Mutations in a minibinder designed against a fungal ankyrin

The target was an ankyrin from leotiomyceta, possibly a single domain of the protein.

Target sequence: MVLTEDDIDDLVYFARAGEFMDLKEAMEGAAKSANCSQLEVLISAIDPTSRNGMLHMAAANGHAEIVRYLLSLLPSPRPPMGDQLVSSRNSSGNTPLHWASLNGHLPVVKLLFEAGADPTMLNDAGHDAIYEAEINGKEEVVAYLLAEAKAVEKASSAESVEEGDAQDCRGNGIDTGKEDGNPSTQGE

Starting 92-residue minibinder: PRPASLRLRFRPNDQGQIIEVDEELADYMRAMAMRRVRRKLGGELSEELEAETRAIADPVLERVKNEGLTFDPLMKRFNDAVLRRVLELVAQ

Modelled complex:
Amino acid sequence: MVLTEDDIDDLVYFARAGEFMDLKEAMEGAAKSANCSQLEVLISAIDPTSRNGMLHMAAANGHAEIVRYLLSLLPSPRPPMGDQLVSSRNSSGNTPLHWASLNGHLPVVKLLFEAGADPTMLNDAGHDAIYEAEINGKEEVVAYLLAEAKAVEKASSAESVEEGDAQDCRGNGIDTGKEDGNPSTQGE
Amino acid sequence: PRPASLRLRFRPNDQGQIIEVDEELADYMRAMAMRRVRRKLGGELSEELEAETRAIADPVLERVKNEGLTFDPLMKRFNDAVLRRVLELVAQ
């Protein structure tokens, strides 16, 4: 089943505009019309030119209740970070987290991060979400994401005592070897 | 084929640009408003109500396109005004 262009246009617009009741009605209508689940609508309602979906649009505009609703449709357990709808890249490489971060929508940033969004993903300009928040002056988002990064490193240090890494022959107590992508200024 | 003004809709947020409503955007606006009315009223509309909705939409469109609005306020003002007037008509 394939969503119509009209369904995609309306869903993306309602998510952008914060029209939650209209969005829910259009989701129900599209799912029924296409004989598919609302999760399948979420996956399929992607503008083919920009590759923005409902999460990109709602995140960019700070519509936390819509973001929460859309995230509630995702399967549990969470998929791998690189395959997640939460971290879907548009045609410029921006994820919903990039958009929420650069526009300073902290409640949405929290929702996305808690749903497994990867803050280290780089858009086509070579920027992660922290860098985008920083250059746009979104101090609360920068502080939140940096604090979460430190929490991850601390937990990783504790975990490395267990040698829980997939393969680590070296002393095996090394932290996971994750390179922190300190915000890079490589072009946008 | 999508008009340039529709491409603004697919950018995640409003860029503050005042929108000039060309024929393609007007057609899109009317079609979206009609789909919204159908969803709110539970499905197919009679031909009479569809005609009434179009008759309501045209003067609303002429008014809002002259208000110097950016994309999101333009769409919201139009869609809300059309739906409100159609619901008032149906309630009579």

Every structure and binding outcome below came from prediction, and none was measured.

1. The first candidate carried F10Y/R11N/D72N. Binder F10, in helix 1, had packed against target D9, V12 and D47, with a backbone hydrogen bond to N52. Binder loop residue R11 had a backbone hydrogen bond to target R16, and D72, in helix 4, a salt bridge to the same arginine. The candidate underperformed the starting design in silico. The backbone bonds survived, and binder Y10 hydrogen-bonded to target D9 but left V12. Binder N72 reached target A17 but offered R16 only a neutral hydrogen bond. Losing that charge pair may have mattered, although the mutations were not tested separately.

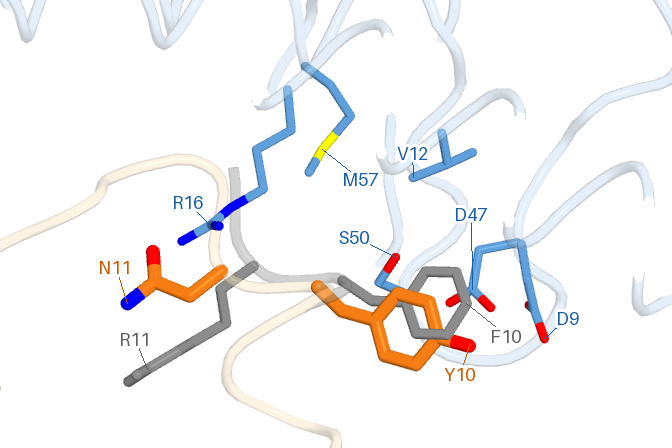
F10Y and R11N near target D9, V12, R16 and D47, with old side chains in gray, new ones in orange and target residues in blue. Dashes in these pictures mark polar contacts in a single prediction; the discussion ignores those that don't recur across predictions.

2. F10N/Y28F/M32F altered binder F10 together with two helix 2 residues: Y28, which lay against target D9, and M32, against target D10 and Y13. Predicted affinity was essentially unchanged, and the starting design was retained. Binder N10 kept only the backbone bond to target N52, F28 still met target D9, and F32 additionally reached target F14. The ring at position 10 and the hydroxyl at 28 may have been dispensable, or gains and losses may have cancelled.

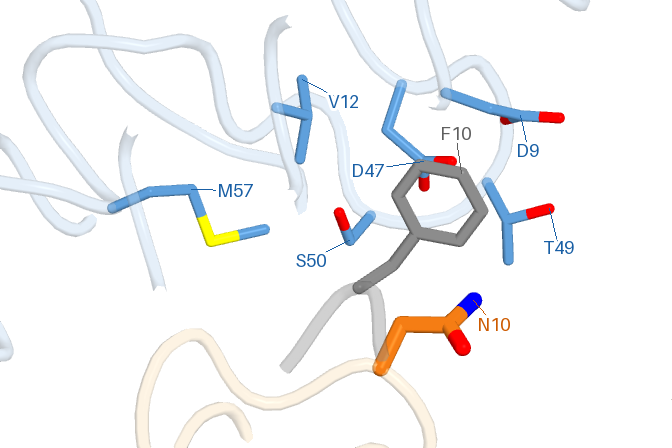
F10N beside target D9, V12, D47 and S50.

3. R11Q neutralized the binder loop residue that held target R16 through a backbone hydrogen bond. The candidate performed about as well as the starting design in silico and was not adopted. Q11 preserved the bond, while neighboring binder P12 lost touch with target A60. A main-chain interaction plausibly depended little on the side chain attached to it.

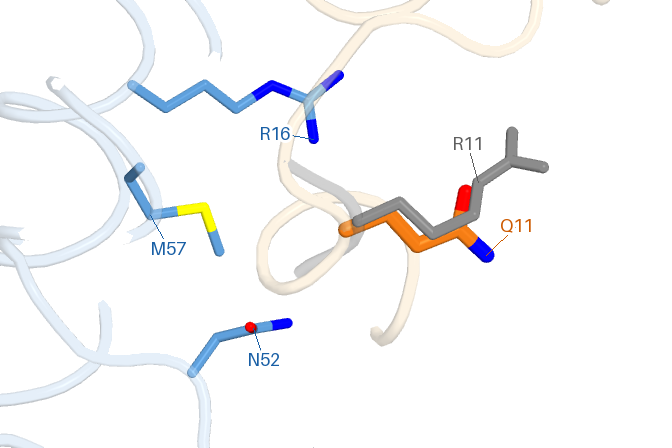
R11Q near target R16, N52 and M57.

4. F10S/M32Y/K76R replaced binder F10, which covered target D9, V12 and D47; M32, which met target D10 and Y13; and helix 4 residue K76, which formed a salt bridge with target E19. Predicted binding was far weaker. Binder S10 hydrogen-bonded to target D47, S50 and N52, Y32 reached target F14, and R76 kept the salt bridge. Elsewhere, binder P12 no longer packed against target M57, nor binder R36 against target D22. The new polar contacts apparently could not compensate, but no single mutation could be blamed.

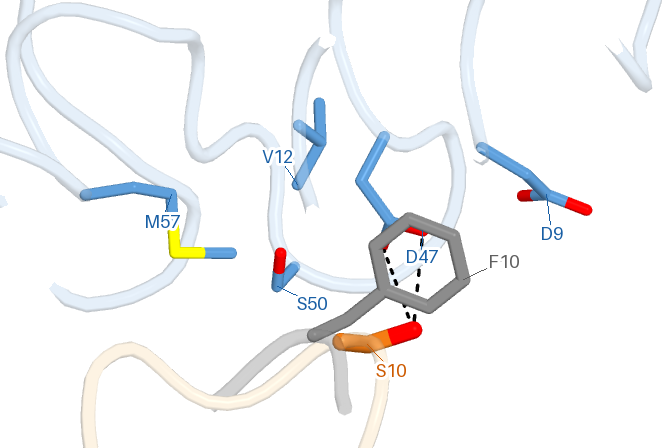
F10S with target D9, V12, D47 and S50.

5. D72Y put an aromatic ring in place of the helix 4 carboxylate that paired with target R16. This mutation was predicted to diminish binding. Binder Y72 rested against target R16 and A17, but the salt bridge was gone. Together with candidate 1, this suggested that a negative charge suited the target's arginine better than a neutral side chain did.

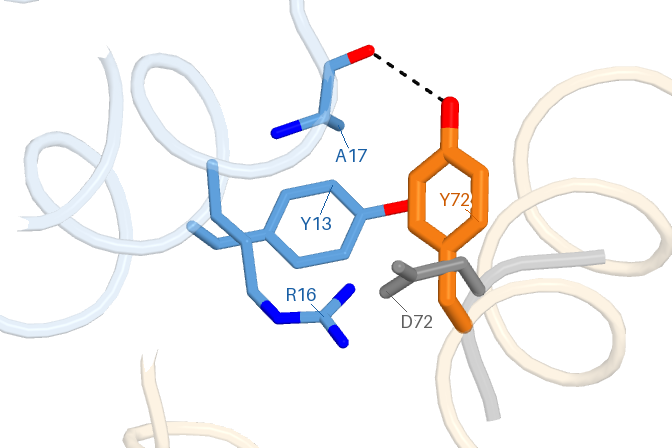
D72Y beside target Y13, R16 and A17.

6. P12V/N13W/R35Y changed the binder's loop and helix 2. P12 had nestled against target M57, A60 and W99, with a backbone hydrogen bond to N61, while N13 only grazed target R16, N61, W99 and N103. Binder R35 had packed against target D6 and formed salt bridges with target D6 and D10. The candidate underperformed severely in silico. It could not be placed reliably on the target, so its contacts were unknown. Crowding by tryptophan and loss of the arginine's charge were both possible causes.

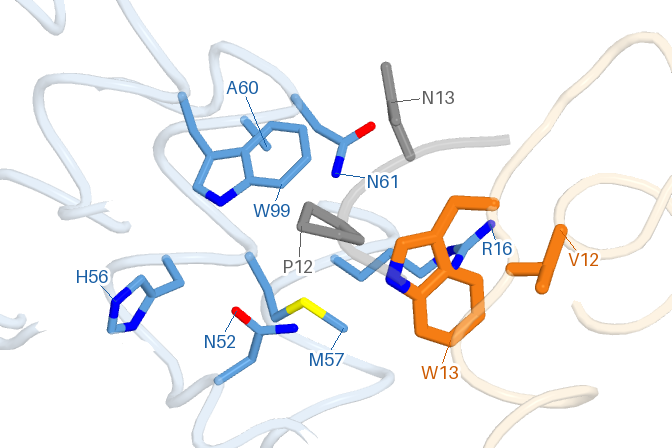
P12V and N13W, laid onto the earlier design's pose, near target R16, M57, A60, N61 and W99.

7. R35I changed only the binder arginine that bridged target D6 and D10. Predicted affinity fell sharply, and again no dependable binding arrangement emerged. A branched hydrocarbon cannot pair with carboxylates, so the mutation probably removed an anchor for helix 2. Losing R35 could therefore have been enough to explain candidate 6.

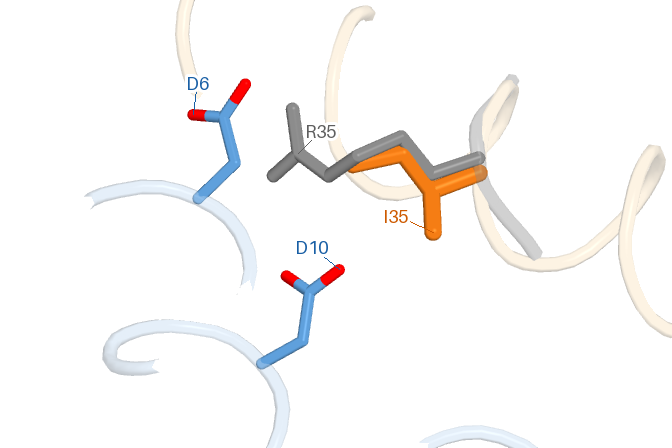
R35I, laid onto the earlier design's pose, facing target D6 and D10.

8. N13H introduced an imidazole at the binder loop position that lightly brushed target R16, N61, W99 and N103. The result was a poorer predicted binder than the starting design. H13 was just as loosely engaged, while binder R39 stopped packing against target E25 and binder K40 lost its salt bridge to target D22. The local contacts did not explain these distant losses.

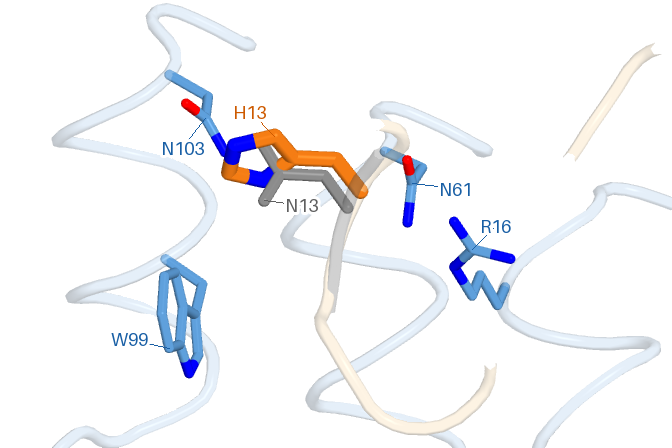
N13H among target R16, N61, W99 and N103.

9. F10D placed a small acidic residue where the binder's phenylalanine had packed against target D9, V12 and D47. It outperformed the starting design in silico and became the best design so far. Binder D10 kept the backbone bond to target N52 and now lay against target S50, although it also sat near the like charge of target D47. A short side chain may have fitted this polar target loop more comfortably, but the contacts gave no clear reason for the gain, and asparagine and serine had been tried only alongside other mutations.

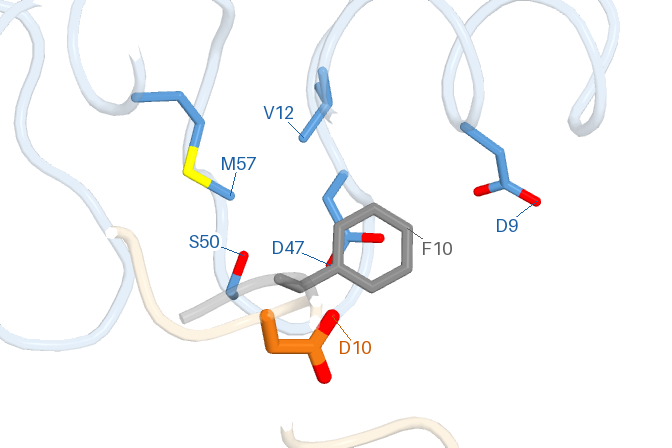
F10D beside target D9, V12, D47 and S50.

10. K40E, made in the F10D background, reversed the charge of a helix 2 lysine that formed salt bridges with target D22 and E25. Predicted binding was much weaker. E40 made no lasting contact and the binder shifted, so that its D10 left target S50 and N52, and its R2 exchanged target D47 for target D6 and D10. Repulsion from the acidic D22/E25 patch probably displaced the helix.

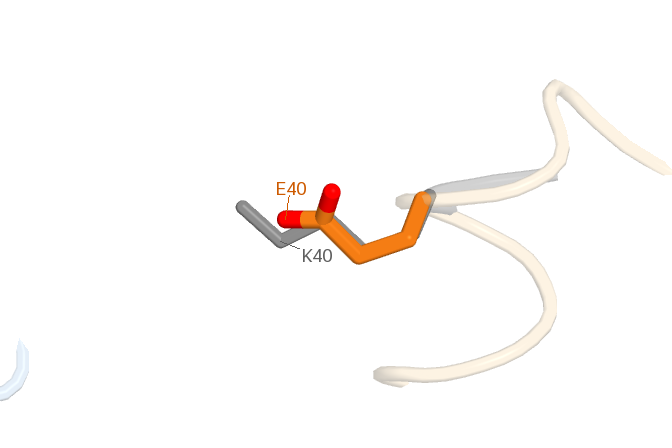
K40E, with the old binder laid onto the new pose and no target residue near enough to be drawn.

11. D10R reversed the charge of binder D10, which touched target S50, bonded to N52 and lay close to D47. Predicted affinity fell relative to the best design so far. Binder R10 formed salt bridges with target E5 and D47, hydrogen-bonded to T49 and kept the N52 bond. However, it no longer packed against S50, and binder R2 lost its salt bridge to target D9. The long arginine may have competed with R2 for the same acidic region; charge complementarity alone did not account for this position's preferences.

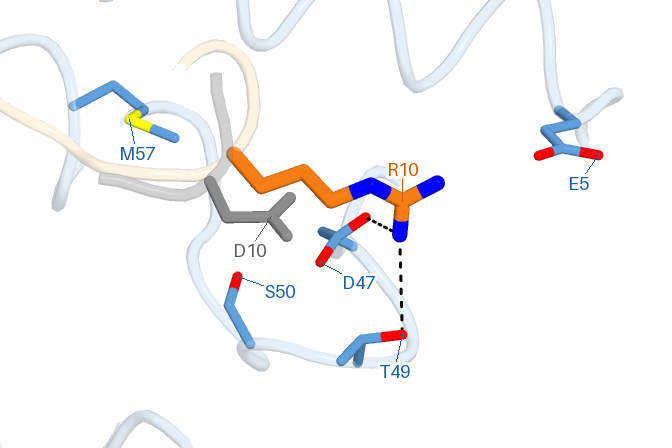
D10R near target E5, D47, T49 and S50.

12. M32F, part of candidate 2, was now tested alone in the F10D background, replacing the flexible methionine that lay against target D10 and Y13. The candidate underperformed in silico. Binder F32 kept those contacts and added target F14, but binder D10 came away from target S50 and N52. The rigid ring may have altered how the binder sat, gaining hydrophobic contact at the expense of the helix 1 site.

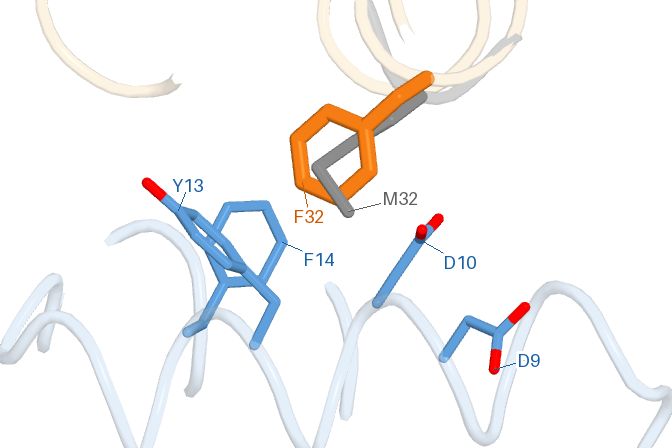
M32F against target D9, D10, Y13 and F14.

13. R35K conserved the positive charge with which the binder engaged target D6 and D10. The mutation was predicted to diminish binding greatly. K35 still formed both salt bridges, and binder R39 gained target F14. Packing was lost, however, between position 35 and target D6, and from binder D10, Y28 and R36 to target S50, D9 and D22, respectively. Charge was apparently insufficient: arginine's longer reach and flat, hydrogen-bonding guanidinium group may have set the position of the helix.

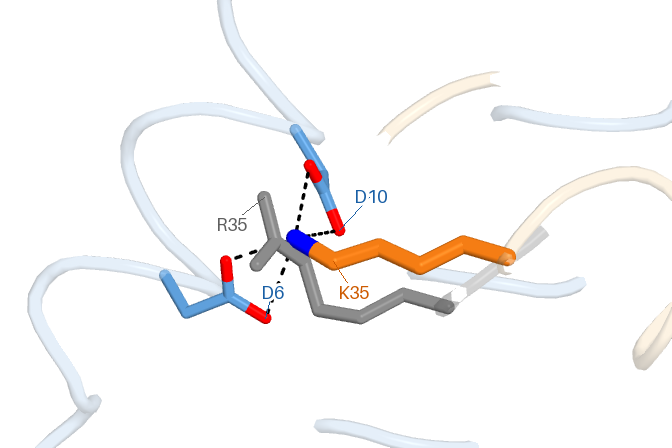
R35K facing target D6 and D10.

14. R35M substituted a long, uncharged side chain for the binder arginine held between target D6 and D10. This candidate was a far poorer predicted binder, and its placement was too uncertain for contacts to be assigned. Since neither methionine's flexible chain nor lysine's charge had sufficed, the site seemed to require the guanidinium group itself.

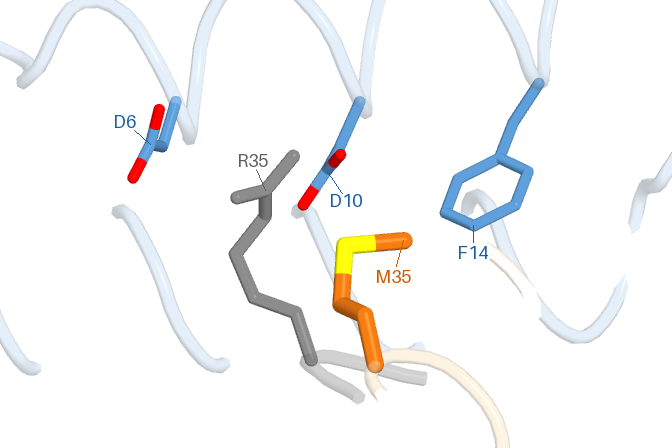
R35M near target D6, D10 and F14.

15. R9K/P12A/M32I altered three parts of the binder. R9, in helix 1, had formed a salt bridge with target D9; loop residue P12 had contacted target M57, A60, N61 and W99; and M32 had rested on target D10 and Y13. Predicted affinity rose, and the candidate replaced the F10D single mutant as the best design so far. Binder K9 paired with target D47 and made a backbone hydrogen bond to R16. Binder A12 stayed against target W99, with its backbone now bonded to N103. Binder I32 packed against target Y13 and F14, and binder R36 also reached F14. Binder R2 gave up its salt bridges, and binder F71 left target Y13. A reseated loop and a compact hydrophobic residue on the aromatic patch may both have helped, but their contributions could not be separated.

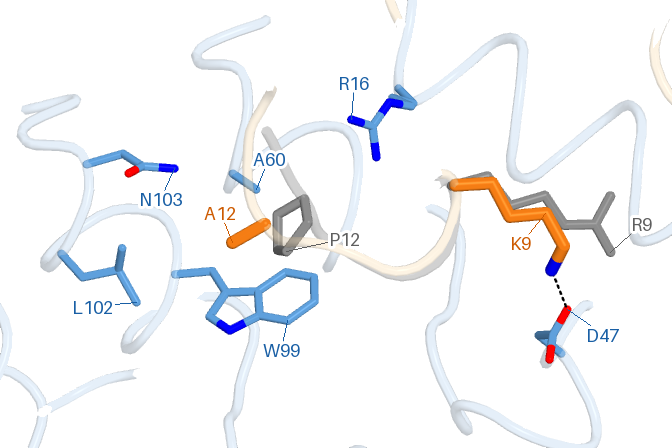
P12A and R9K, with the old binder laid onto the new pose, near target R16, D47, W99 and N103.

16. L8Y/I32S/D80S was built on candidate 15. Binder L8, in helix 1, had only grazed target R16, I32 had covered target Y13 and F14, and D80, in helix 4, had sat near the like charge of target E19. Predicted binding weakened markedly. Binder Y8 made a backbone hydrogen bond to target R16, but S32 merely skimmed target D10 and S80 had no persistent partner. The binder shifted, its K9 losing the bond to target R16 and its A12 switching from target N103 to N61. Uncovering the aromatic patch was a plausible cause, though not an isolated one, and any relief of repulsion at position 80 did not compensate.

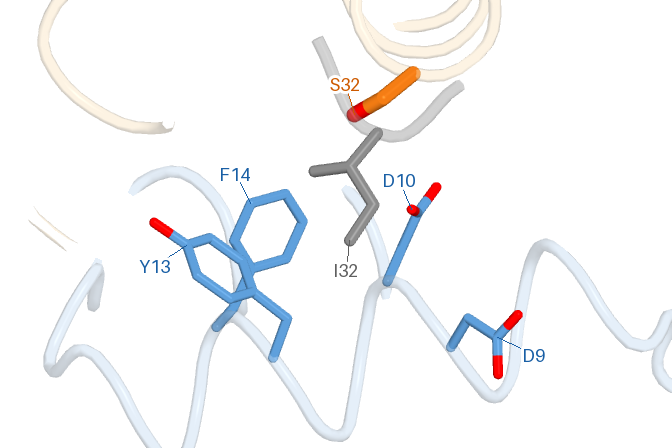
I32S near target D9, D10, Y13 and F14.

17. R11K/R35H/R39K replaced three binder arginines. R11 had the backbone bond to target R16, and R35 bridged target D6 and D10. R39, one turn further along helix 2, paired with target D10 and packed against target D10, E25 and A26. The candidate greatly underperformed the best design so far in silico and yielded no trustworthy complex. Given the earlier results at position 35, the short and mostly neutral histidine was the likeliest cause, although the other mutations may have contributed.

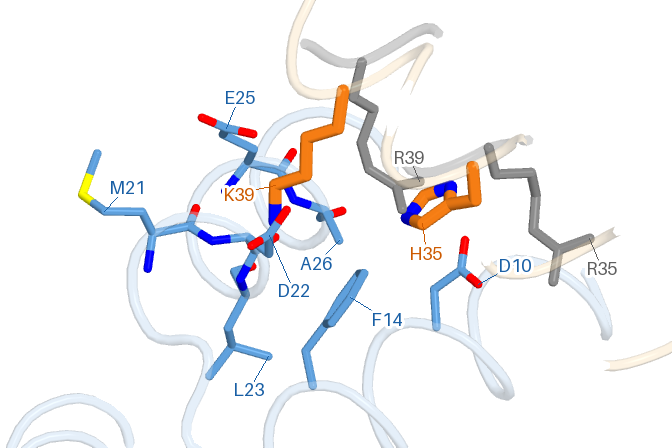
R39K and R35H, laid onto the earlier design's pose, near target D10, F14, D22, E25 and A26.

18. R39K alone shortened the binder side chain that spanned target D10, E25 and A26. Predicted affinity fell, though less steeply than for candidate 17. K39 retained the salt bridge to target D10 and the contact with A26, but no longer packed against target D10 or E25. New contacts from binder L8 to target R16, and from binder I32 to target D9 and D10, did not make up the difference. As at position 35, lysine seemed to supply the charge without arginine's broader fit.

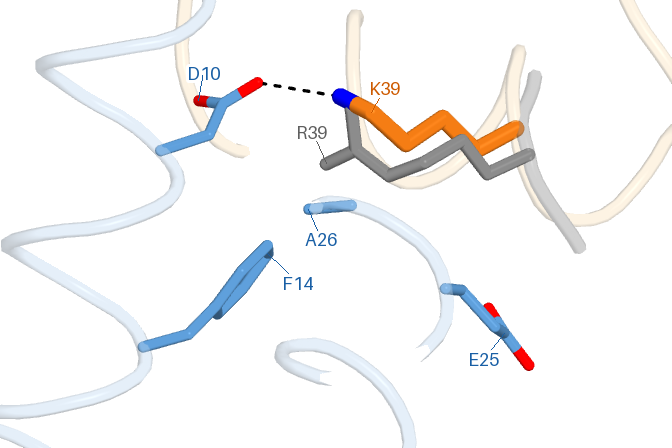
R39K beside target D10, F14, E25 and A26.

The best design overall was candidate 15, which carried R9K/F10D/P12A/M32I relative to the start. It outperformed the starting design in silico, and its interface was predicted with confidence.

Final sequence: PRPASLRLKDRANDQGQIIEVDEELADYMRAIAMRRVRRKLGGELSEELEAETRAIADPVLERVKNEGLTFDPLMKRFNDAVLRRVLELVAQ

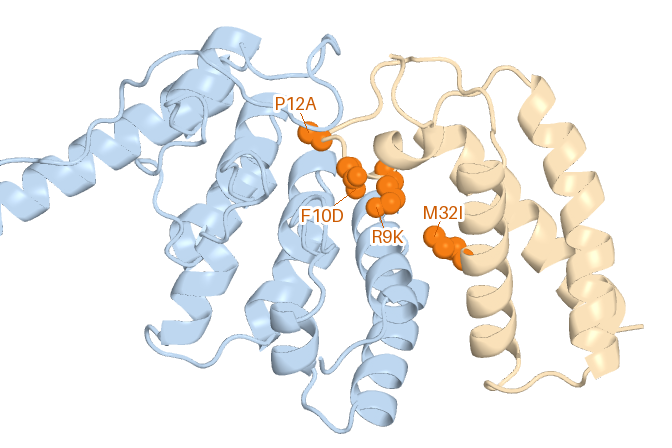
The whole final complex, with the target in pale blue, the binder in pale orange and side chains that differ from the start as orange spheres.

The predictions favored, above all, a basic face on binder helix 2 against the target's acidic helices. Position 35 needed arginine opposite target D6 and D10, and even lysine was a poor substitute. Arginine was also preferred at 39, and a positive charge rather than a negative one at 40, opposite target D22 and E25. Binder R36, never mutated, added a salt bridge to target D22. At position 32, the best design placed a medium-sized aliphatic residue on target Y13 and F14; phenylalanine alone lowered predicted affinity, and tyrosine and serine appeared only in much poorer predicted binders.

On helix 4, the predictions favored an acidic residue at 72 to pair with target R16, flanked by the untested packing of binder F71 and M75 and the salt bridge from binder K76 to target E19. Binder residues 9 to 12 relied largely on backbone hydrogen bonds to target R16, N52 and N103. Here aspartate was preferred to phenylalanine or arginine at 10, glutamine was tolerated at 11, and asparagine was preferred to histidine at 13. K9 and A12 were supported only in combination with I32. The changes to avoid, by these predictions, were replacing R35 or R39, removing or reversing the charges at 40 and 72, and adding local contacts at the cost of the fit elsewhere.